User: I have an antibody Fv designed against a transcriptional regulator.

The target sequence is: MTANEQIIALVKPEYLKKIPKIFRKHATESTCKLIAREHVDLYKAFEDGEPTESQKQEMTDLINGIFEERMKKHKMM

The starting design is: VH: QVQLQESGPGLVKPSQTLSLTCSFSGFSEPLNDMAVGWIRQPSGKGLEWLAYIDVNDNTEYNPSLKSRLTISKDTSKNQVSLKITSVTAADTAVYFCARSNFFPFDYWGQGTLVTVSS VL: DIQMTQSTSSLSASVGDRVTITCRASQRIGNDLAWYQQKPGKAVKLLIYYASRLRSGVPSRFSGSGSGTDYTLTISSLQQEDFATYFCQQLYNFPITFGQGTKLEIK

Backbone model:
């Protein structure tokens, strides 16, 4: 699995369902691009293929927090 | 203030290539992180989607026009372009660009009229 | 290709009326449906996404409902600024397709 695939797998399924199907790939990949740019060391751990359980939890909190903020701004939750 | 702005030639002769540009200003995210679509509307008619380009430059085209369409991003100019080859009177329309970020097209330009006439 | 049908192309109403605009998809679209408002010379506005969710800043008199293939936009008490063209859009599969539009006119 790619780094992006591993990170996207951490998103709550109920968040993804509320994004239109044709835009889900764009939404998840643009979020991974943001994370790669702004959280370089954490993203690198996933690129290297061996993130620790602490790093997986940190990434889970990060990506779901981004989705929550986007959804609250647009009243999706 | 967030803004999309279409720019086009106004008048194009049949058989020529129509070139359109969408300029982005006031957005906090870079253009390369956005998805962009082009939609047109002939006078008094409905909306017709033309093309889409995503964060990874993957493209999708309306299959009825696919061989005539090219969408591209120019991140150095903060612009997205659409080209339509071999135009006819049927290509006369108002052309809109619109962006997506998680949602349906949430920001649209005001549109630019293109008339195909001899 | 998924066809979107708005069977009513034009609809006359008065300020204060309740207005319902319908949209039918040629197949199930999983609530991946948006509603837009268009006025001449202005940027198109997104009103409703995921069939029933109101975009931030859109007046609460607008609501969306439906599932499967049948969807509606309702304006509970029509205001002067609501006279416009309304169209639905499916976002389930490419190609992206719109309904033909319903023009809401003053009676």
């Amino acid at each position: 699995m790619t780094a992006n695939e591993q990170i996207i797998a951490l998103v709550k399924p109920e968040y993804l369902k509320k994004i239109p199907k044709i835009f889900r790939k764009h939404a998840t990949e643009s979020t991974c691009k943001l994370i790669a740019r702004e959280h370089v060391d954490l993203y690198k751990a996933f690129e290297d293929g061996e993130p620790t359980e602490s790093q997986k939890q940190e990434m889970t909190d990060l990506i779901n927090g981004i989705f929550e903020e986007r959804m609250k701004k647009h009243k999706m939750m | 203030q967030v803004q999309l702005q279409e720019s086009g030639p106004g008048l194009v002769k049949p058989s020529q290539t129509l070139s359109l540009t969408c300029s982005f200003s006031g957005f906090s995210e870079p253009l390369n992180d956005m998805a962009v679509g082009w939609i047109r509307q002939p006078s008094g008619k409905g909306l017709e989607w033309l093309a889409y380009i995503d964060v990874n430059d993957n493209t999708e085209y309306n299959p009825s026009l696919k061989s005539r369409l090219t969408i591209s991003k120019d991140t150095s100019k903060n612009q997205v372009s659409l080209k339509i080859t071999s135009v006819t009177a049927a290509d006369t329309a108002v052309y809109f660009c619109a962006r997506s970020n998680f949602f349906p097209f949430d920001y649209w330009g005001q549109g630019t009229l293109v008339t195909v006439s001899s | 290709d998924i066809q979107m049908t708005q069977s009513t192309s034009s609809l006359s109403a008065s300020v204060g009326d309740r207005v319902t605009i319908t949209c039918r998809a040629s197949q199930r679209i999983g609530n991946d449906l948006a509603w837009y408002q268009q006025k001449p010379g202005k940027a198109v506005k997104l009103l409703i996404y995921y069939a029933s969710r109101l975009r931030s800043g859109v007046p609460s008199r607008f609501s969306g409902s439906g599932s499967g293939t049948d969807y509606t936009l309702t304006i509970s008490s029509l205001q002067q600024e609501d006279f416009a063209t309304y169209f639905c859009q499916q976002l389930y599969n490419f190609p992206i397709t719109f309904g033909q539009g319903t023009k809401l006119e003053i009676k």

How does it sit on the target?

Reply: All structures and outcomes here are computed, and none is measured. Binder residues carry H: or L: for the heavy or light chain, target residues have no prefix, and numbering runs sequentially along each chain.

The site is mostly helical. In CDR-H3, H:Phe102 lies against Ile19, Ala27, Phe67 and Arg70, while H:Phe103 meets His74. CDR-L3 covers Pro20 through Phe23, and H:Tyr52, H:Ser100 and H:Phe105 also surround Phe23. CDR-H2 runs along His26, Glu29 and Ser30, and H:Asp33 in CDR-H1 forms a salt bridge with Arg37. Each step is compared with the reference, the best design so far.

User: What does L:Asp32Lys do?

Reply: This CDR-L1 aspartate rests against Pro20 and Lys21 and hydrogen-bonds to the Lys21 backbone. The substitution is predicted to be severely damaging. The lysine cannot be placed reliably, but a positive charge near Lys21 plausibly repels where the acid attracted.

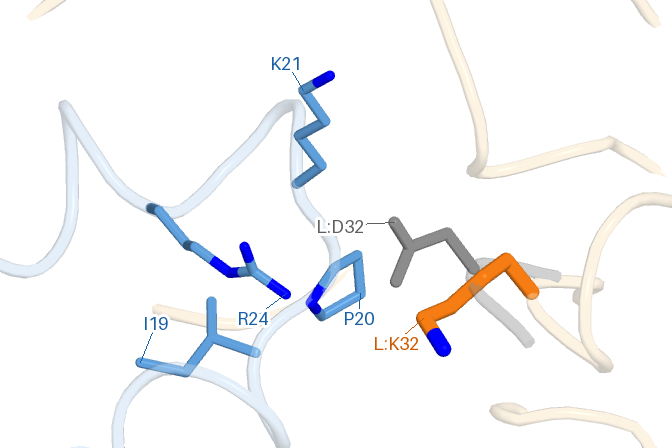
L:Asp32Lys, with the old side chain gray, the new one orange, and target Ile19, Pro20, Lys21 and Arg24 blue. Dashes in these pictures mark polar contacts in a single prediction; the text counts only contacts that most of the models share.

User: And H:Asn56Arg?

Reply: H:Asn56, in CDR-H2, hydrogen-bonds to Glu29. The variant is a poorer predicted binder. Arginine might seem a natural partner for glutamate, but its modelled position is uncertain, so the contacts offer no explanation.

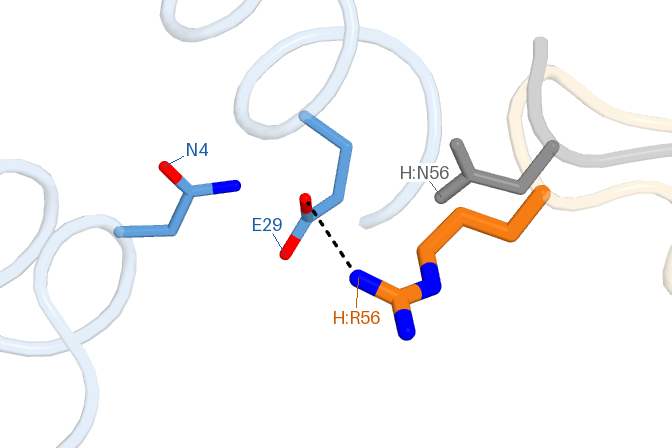
H:Asn56Arg with target Asn4 and Glu29.

User: What about H:Ser100Val/H:Phe102Trp?

Reply: The serine touches Phe23, and the phenylalanine sits among Ile19, Ala27, Phe67 and Arg70. The pair is strongly favored by the calculation and becomes the reference. Both new residues keep those contacts, and tryptophan adds a hydrogen bond to Ser30. H:Phe103 gains Met71 and CDR-L2 gains Met76, though H:Phe105 leaves Phe23. Valine probably suits the nonpolar Phe23 ring and the indole may fill its pocket more fully, but their contributions cannot be separated.

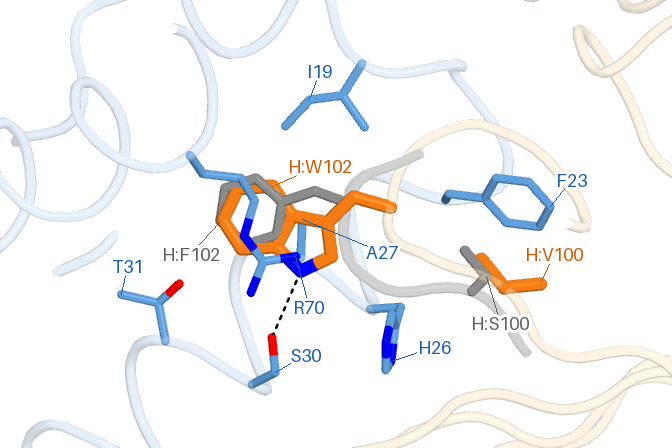
H:Ser100Val/H:Phe102Trp with target Ile19, Phe23, Ala27, Ser30 and Arg70.

User: How does H:Trp102Asp/L:Asn93Leu fare?

Reply: The tryptophan occupies that pocket, while L:Asn93 in CDR-L3 only grazes Lys21 and Ile22. This variant is predicted to bind worse. Leucine stays just as peripheral. Aspartate forms a salt bridge with Arg70 but gives up Ile19, Ala27, Ser30 and Phe67, suggesting that a charge pair cannot replace a buried ring here.

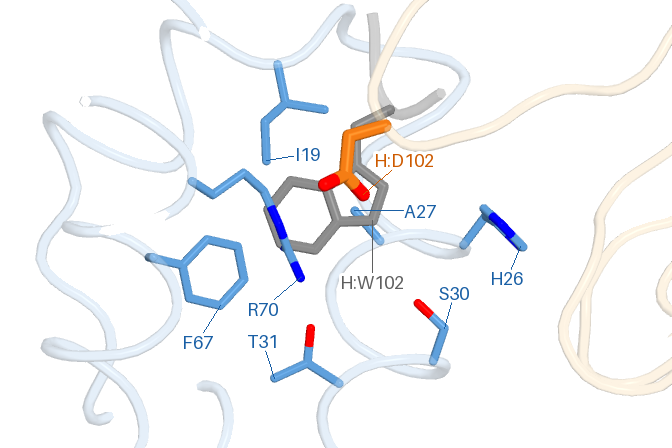
H:Trp102Asp with target Ile19, Ala27, Ser30, Phe67 and Arg70.

User: What happens with L:Phe94Tyr?

Reply: This CDR-L3 ring leans on Ile22. The substitution is heavily disfavored by the calculation. Tyrosine still meets Ile22, while H:Asn58 loses a hydrogen bond to Glu29. The hydroxyl may be awkward to bury, but the contacts do not explain so large an effect.

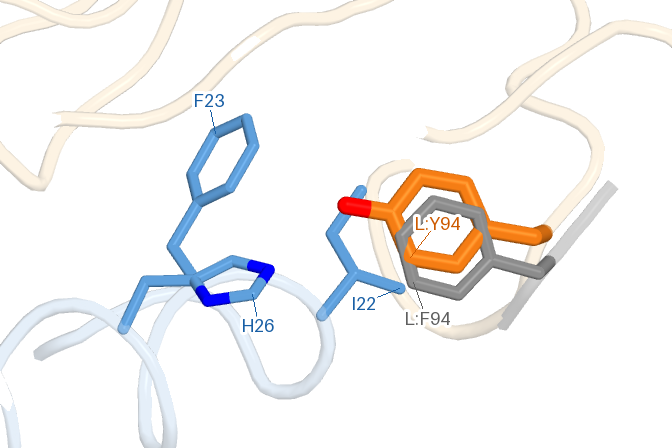
L:Phe94Tyr with target Ile22, Phe23 and His26.

User: And H:Phe103Leu?

Reply: In the reference, H:Phe103 spans Pro20, Met71, His74 and Met76. The variant is far inferior by the score. Leucine reaches only His74 and Met76, and both H:Ala35 and H:Val55 lose hold of His26. The larger ring probably helps bridge the two target segments.

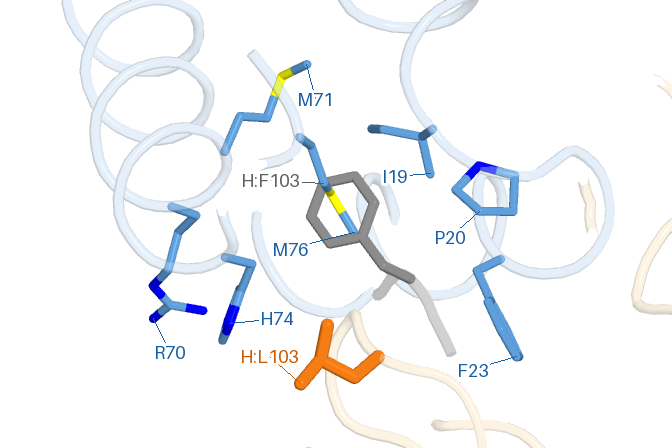
H:Phe103Leu with target Pro20, Met71, His74 and Met76.

User: What does H:Asn32Ser/H:Asn58Asp do?

Reply: H:Asn32 in CDR-H1 makes a backbone hydrogen bond to Lys33, and H:Asn58 in CDR-H2 bonds to Glu29. The step is predicted to be advantageous, and both substitutions are carried forward. Serine keeps the backbone bond. H:Asp58 and H:Asp54 now form salt bridges with Lys25, and H:Asp54 no longer sits close to the like-charged Glu29. Better charge pairing is the likely reason, although serine may contribute.

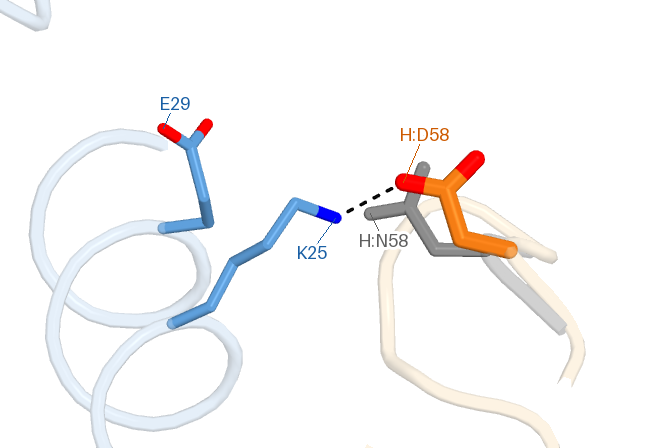
H:Asn58Asp with target Lys25 and Glu29.

User: How about H:Ser32Trp/H:Asn101Thr?

Reply: The serine has its backbone bond to Lys33, and H:Asn101 in CDR-H3 hydrogen-bonds to Arg70 and His74. The result is a poorer predicted binder. Tryptophan merely brushes Arg37, threonine trades the asparagine's bonds for a backbone bond to His26, and H:Asp33 loses a salt bridge with Lys33. Either substitution could be responsible.

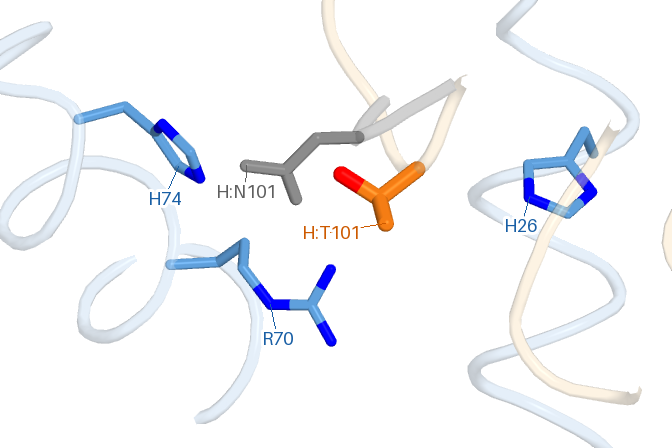
H:Asn101Thr with target His26, Arg70 and His74.

User: And H:Val55Ser/L:Asn93Ser?

Reply: H:Val55 in CDR-H2 lies across His26, Glu29 and Ser30, with a backbone bond to His26; L:Asn93 hardly reaches Lys21 and Ile22. This pair is predicted to bind much worse. H:Ser55 hydrogen-bonds to His26 and, through backbone, to Lys33, but packs only against Ser30. L:Ser93 stays marginal, and the bridge from H:Asp33 to Lys33 disappears. Lost nonpolar coverage of the helix is a plausible cause, though the pair does not isolate it.

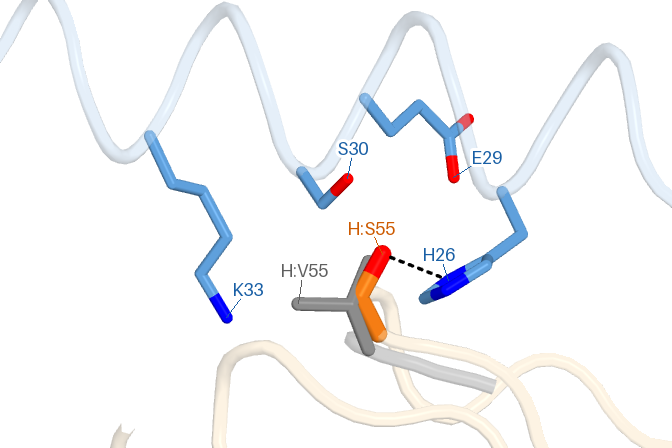
H:Val55Ser with target His26, Glu29, Ser30 and Lys33.

User: What comes of H:Pro104Ala?

Reply: This CDR-H3 proline has no lasting target contact in the reference. The alanine variant is superior by the score and becomes the new reference. Alanine only skims Phe23, but H:Phe105 regains its contact with that ring, while H:Asn101 loses its bonds to Arg70 and His74. Removing proline's backbone constraint may let the loop settle more comfortably against Phe23.

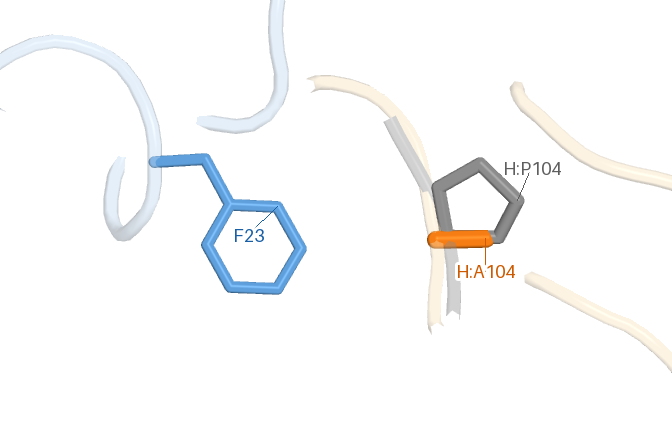
H:Pro104Ala with target Phe23.

User: What about L:Tyr49Val/L:Leu91Tyr?

Reply: Framework residue L:Tyr49 touches His74 and Met76 and bonds to the His74 backbone. L:Leu91 in CDR-L3 covers Pro20, Ile22 and Phe23, with backbone-to-backbone bonds to Lys21 and Ile22. The pair is disfavored by the calculation. Valine scarcely reaches the target, and L:Tyr91 loses both the Ile22 packing and the backbone bonds. Its bulk may push the backbones apart, but either loss could matter.

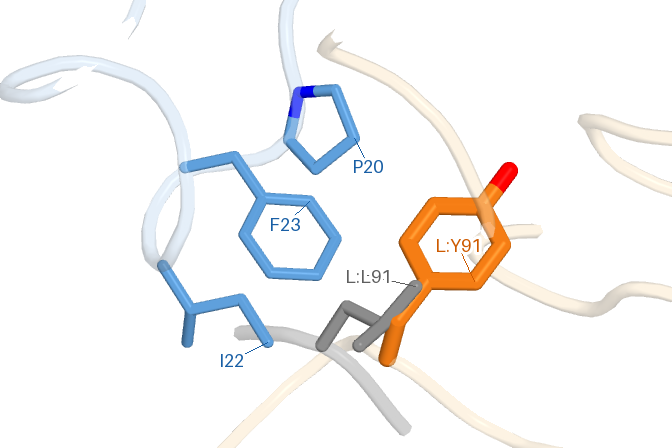
L:Leu91Tyr with target Pro20, Ile22 and Phe23.

User: How does H:Ala35Gly/H:Val100Ser do?

Reply: H:Ala35 in CDR-H1 touches His26, and H:Val100 touches Phe23. The step is predicted to be damaging. Glycine nearly loses His26, while serine keeps Phe23 and hydrogen-bonds to His26. H:Val55 loses its backbone bond to His26, and H:Asp54 and H:Asp58 end up near Glu29. Thinner packing and charge repulsion probably outweigh the new bond.

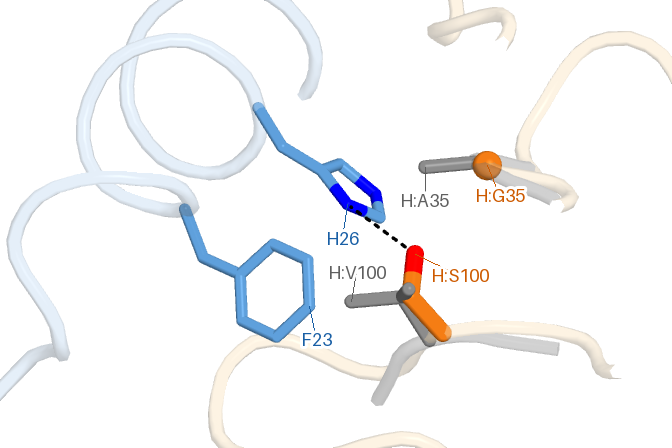
H:Ala35Gly/H:Val100Ser with target Phe23 and His26.

User: And L:Tyr50Ala/L:Arg53Tyr?

Reply: In CDR-L2, L:Tyr50 meets Lys18 and Met76, while L:Arg53 touches Met76 and bonds to the Lys75 backbone. The pair is predicted to be tolerated, with no clear gain, so the reference stays. Alanine makes little contact, but the new tyrosine lies against Lys75 and Met76, perhaps compensating for the ring removed.

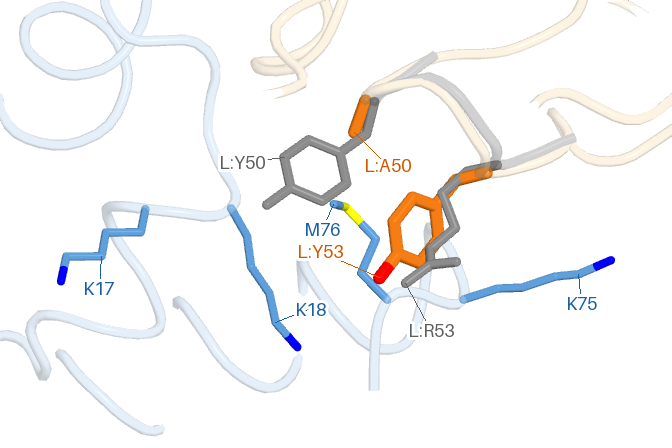
L:Tyr50Ala/L:Arg53Tyr with target Lys17, Lys18, Lys75 and Met76.

User: What does H:Asp33Phe/H:Phe103Tyr do?

Reply: H:Asp33 forms salt bridges with Lys33 and Arg37, and H:Phe103 now contacts Ile19, Met71, His74 and Met76. The variant is about level by the score and is not kept. H:Phe33 rests against Lys33, Leu34 and Arg37, and H:Tyr103 retains all but Met71. New packing may replace the salt bridges, or the two substitutions may offset each other.

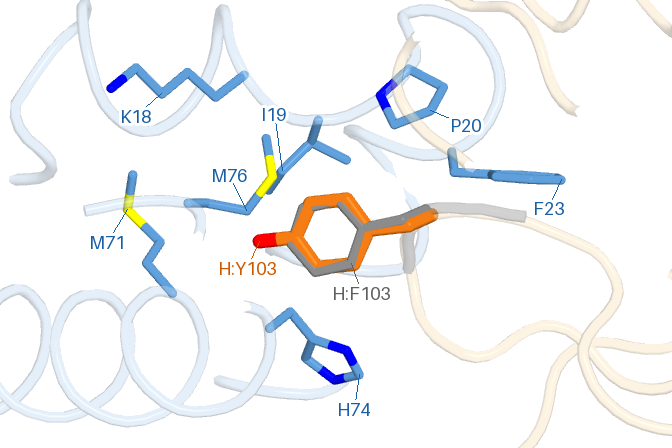
H:Phe103Tyr with target Ile19, Met71, His74 and Met76.

User: How about H:Asn56His/H:Phe103Asn?

Reply: H:Asn56 touches and hydrogen-bonds to Glu29, while H:Phe103 links Ile19 with Met71, His74 and Met76. This variant is predicted to bind worse. Histidine preserves the Glu29 interactions, whereas H:Asn103 makes only glancing contacts. Losing the ring is the likelier cause, in line with the leucine result at that position.

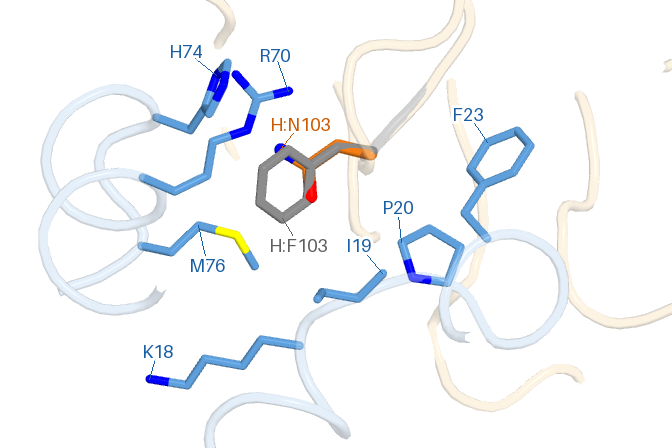
H:Phe103Asn with target Lys18, Ile19, Pro20, Phe23, His74 and Met76.

User: And L:Tyr49Thr/L:Leu91Tyr?

Reply: L:Tyr49 holds His74 and Met76, and L:Leu91 grips the stretch from Pro20 to Phe23. The pair is inferior by the score. Threonine makes no stable contact, and L:Tyr91 again lacks the Ile22 packing and backbone bonds. L:Asp32 also loses its bond to Lys21. The repeated pattern casts suspicion on L:Tyr91, although L:Tyr49 is replaced both times.

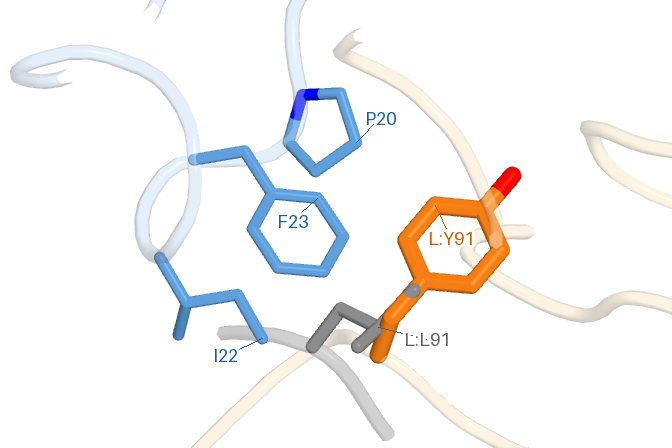
L:Leu91Tyr beside target Pro20, Ile22 and Phe23.

User: What happens with L:Tyr49Thr/L:Tyr92Glu?

Reply: L:Tyr49 has the same His74 and Met76 contacts, and L:Tyr92 in CDR-L3 lies along Lys21. The calculation favors neither this variant nor the reference, which stays. Threonine only grazes Met76, glutamate keeps the Lys21 contact, and H:Asn101 regains a bond to His74. Since L:Tyr49 is dispensable in this setting, L:Leu91Tyr probably explains the losses in the pairs containing it.

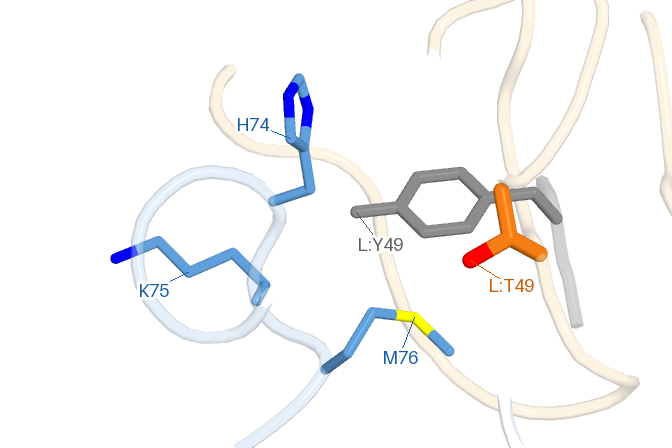
L:Tyr49Thr with target His74, Lys75 and Met76.

User: And L:Asn93Phe?

Reply: In the current reference, L:Asn93 hydrogen-bonds to Lys21. The substitution is predicted to be neutral and is not carried forward. Phenylalanine lies against Lys21 instead, apparently an even trade of a polar bond for packing.

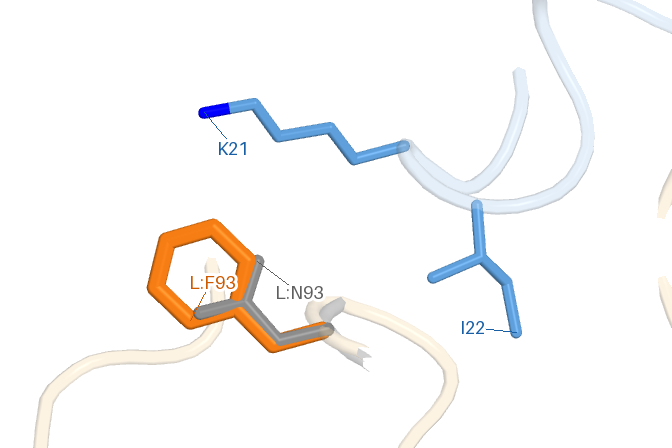
L:Asn93Phe with target Lys21 and Ile22.

User: Which design is best overall?

Reply: The one carrying H:Asn32Ser/H:Asn58Asp/H:Ser100Val/H:Phe102Trp/H:Pro104Ala, with the light chain unchanged. It is a far better predicted binder than the start, and its interface is modelled with confidence.

Its sequence is: VH: QVQLQESGPGLVKPSQTLSLTCSFSGFSEPLSDMAVGWIRQPSGKGLEWLAYIDVNDDTEYNPSLKSRLTISKDTSKNQVSLKITSVTAADTAVYFCARVNWFAFDYWGQGTLVTVSS VL: DIQMTQSTSSLSASVGDRVTITCRASQRIGNDLAWYQQKPGKAVKLLIYYASRLRSGVPSRFSGSGSGTDYTLTISSLQQEDFATYFCQQLYNFPITFGQGTKLEIK

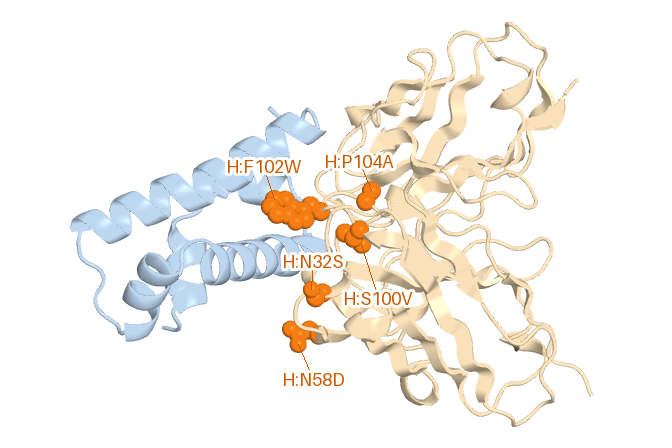
The whole final complex, with the target pale blue, the binder pale orange and side chains that differ from the start as orange spheres.

User: What does this target want from a binder?

Reply: The predictions favor a nonpolar, aromatic center in CDR-H3: H:Trp102 among Ile19, Ala27, Phe67 and Arg70, together with H:Val100 on Phe23, and a ring at H:103 reaching from Ile19 to Met76. They prefer alanine to proline at H:104.

Around that center, they favor small nonpolar residues against His26, namely H:Ala35 and H:Val55, and acids at H:54 and H:58 facing Lys25, although this evidence comes from paired substitutions. On the light chain, they favor L:Asp32, L:Leu91 and L:Phe94 holding Pro20 through Phe23 by packing and bonds to the target backbone. There appears to be more freedom at L:49, L:50, L:53, L:92, L:93 and H:33.

The predictions argue against lysine at L:32, arginine at H:56, tyrosine at L:94 and probably L:91, and smaller nonaromatic side chains at H:102 or H:103. Variants that give up central packing are predicted to bind worse even when they gain a hydrogen bond or salt bridge.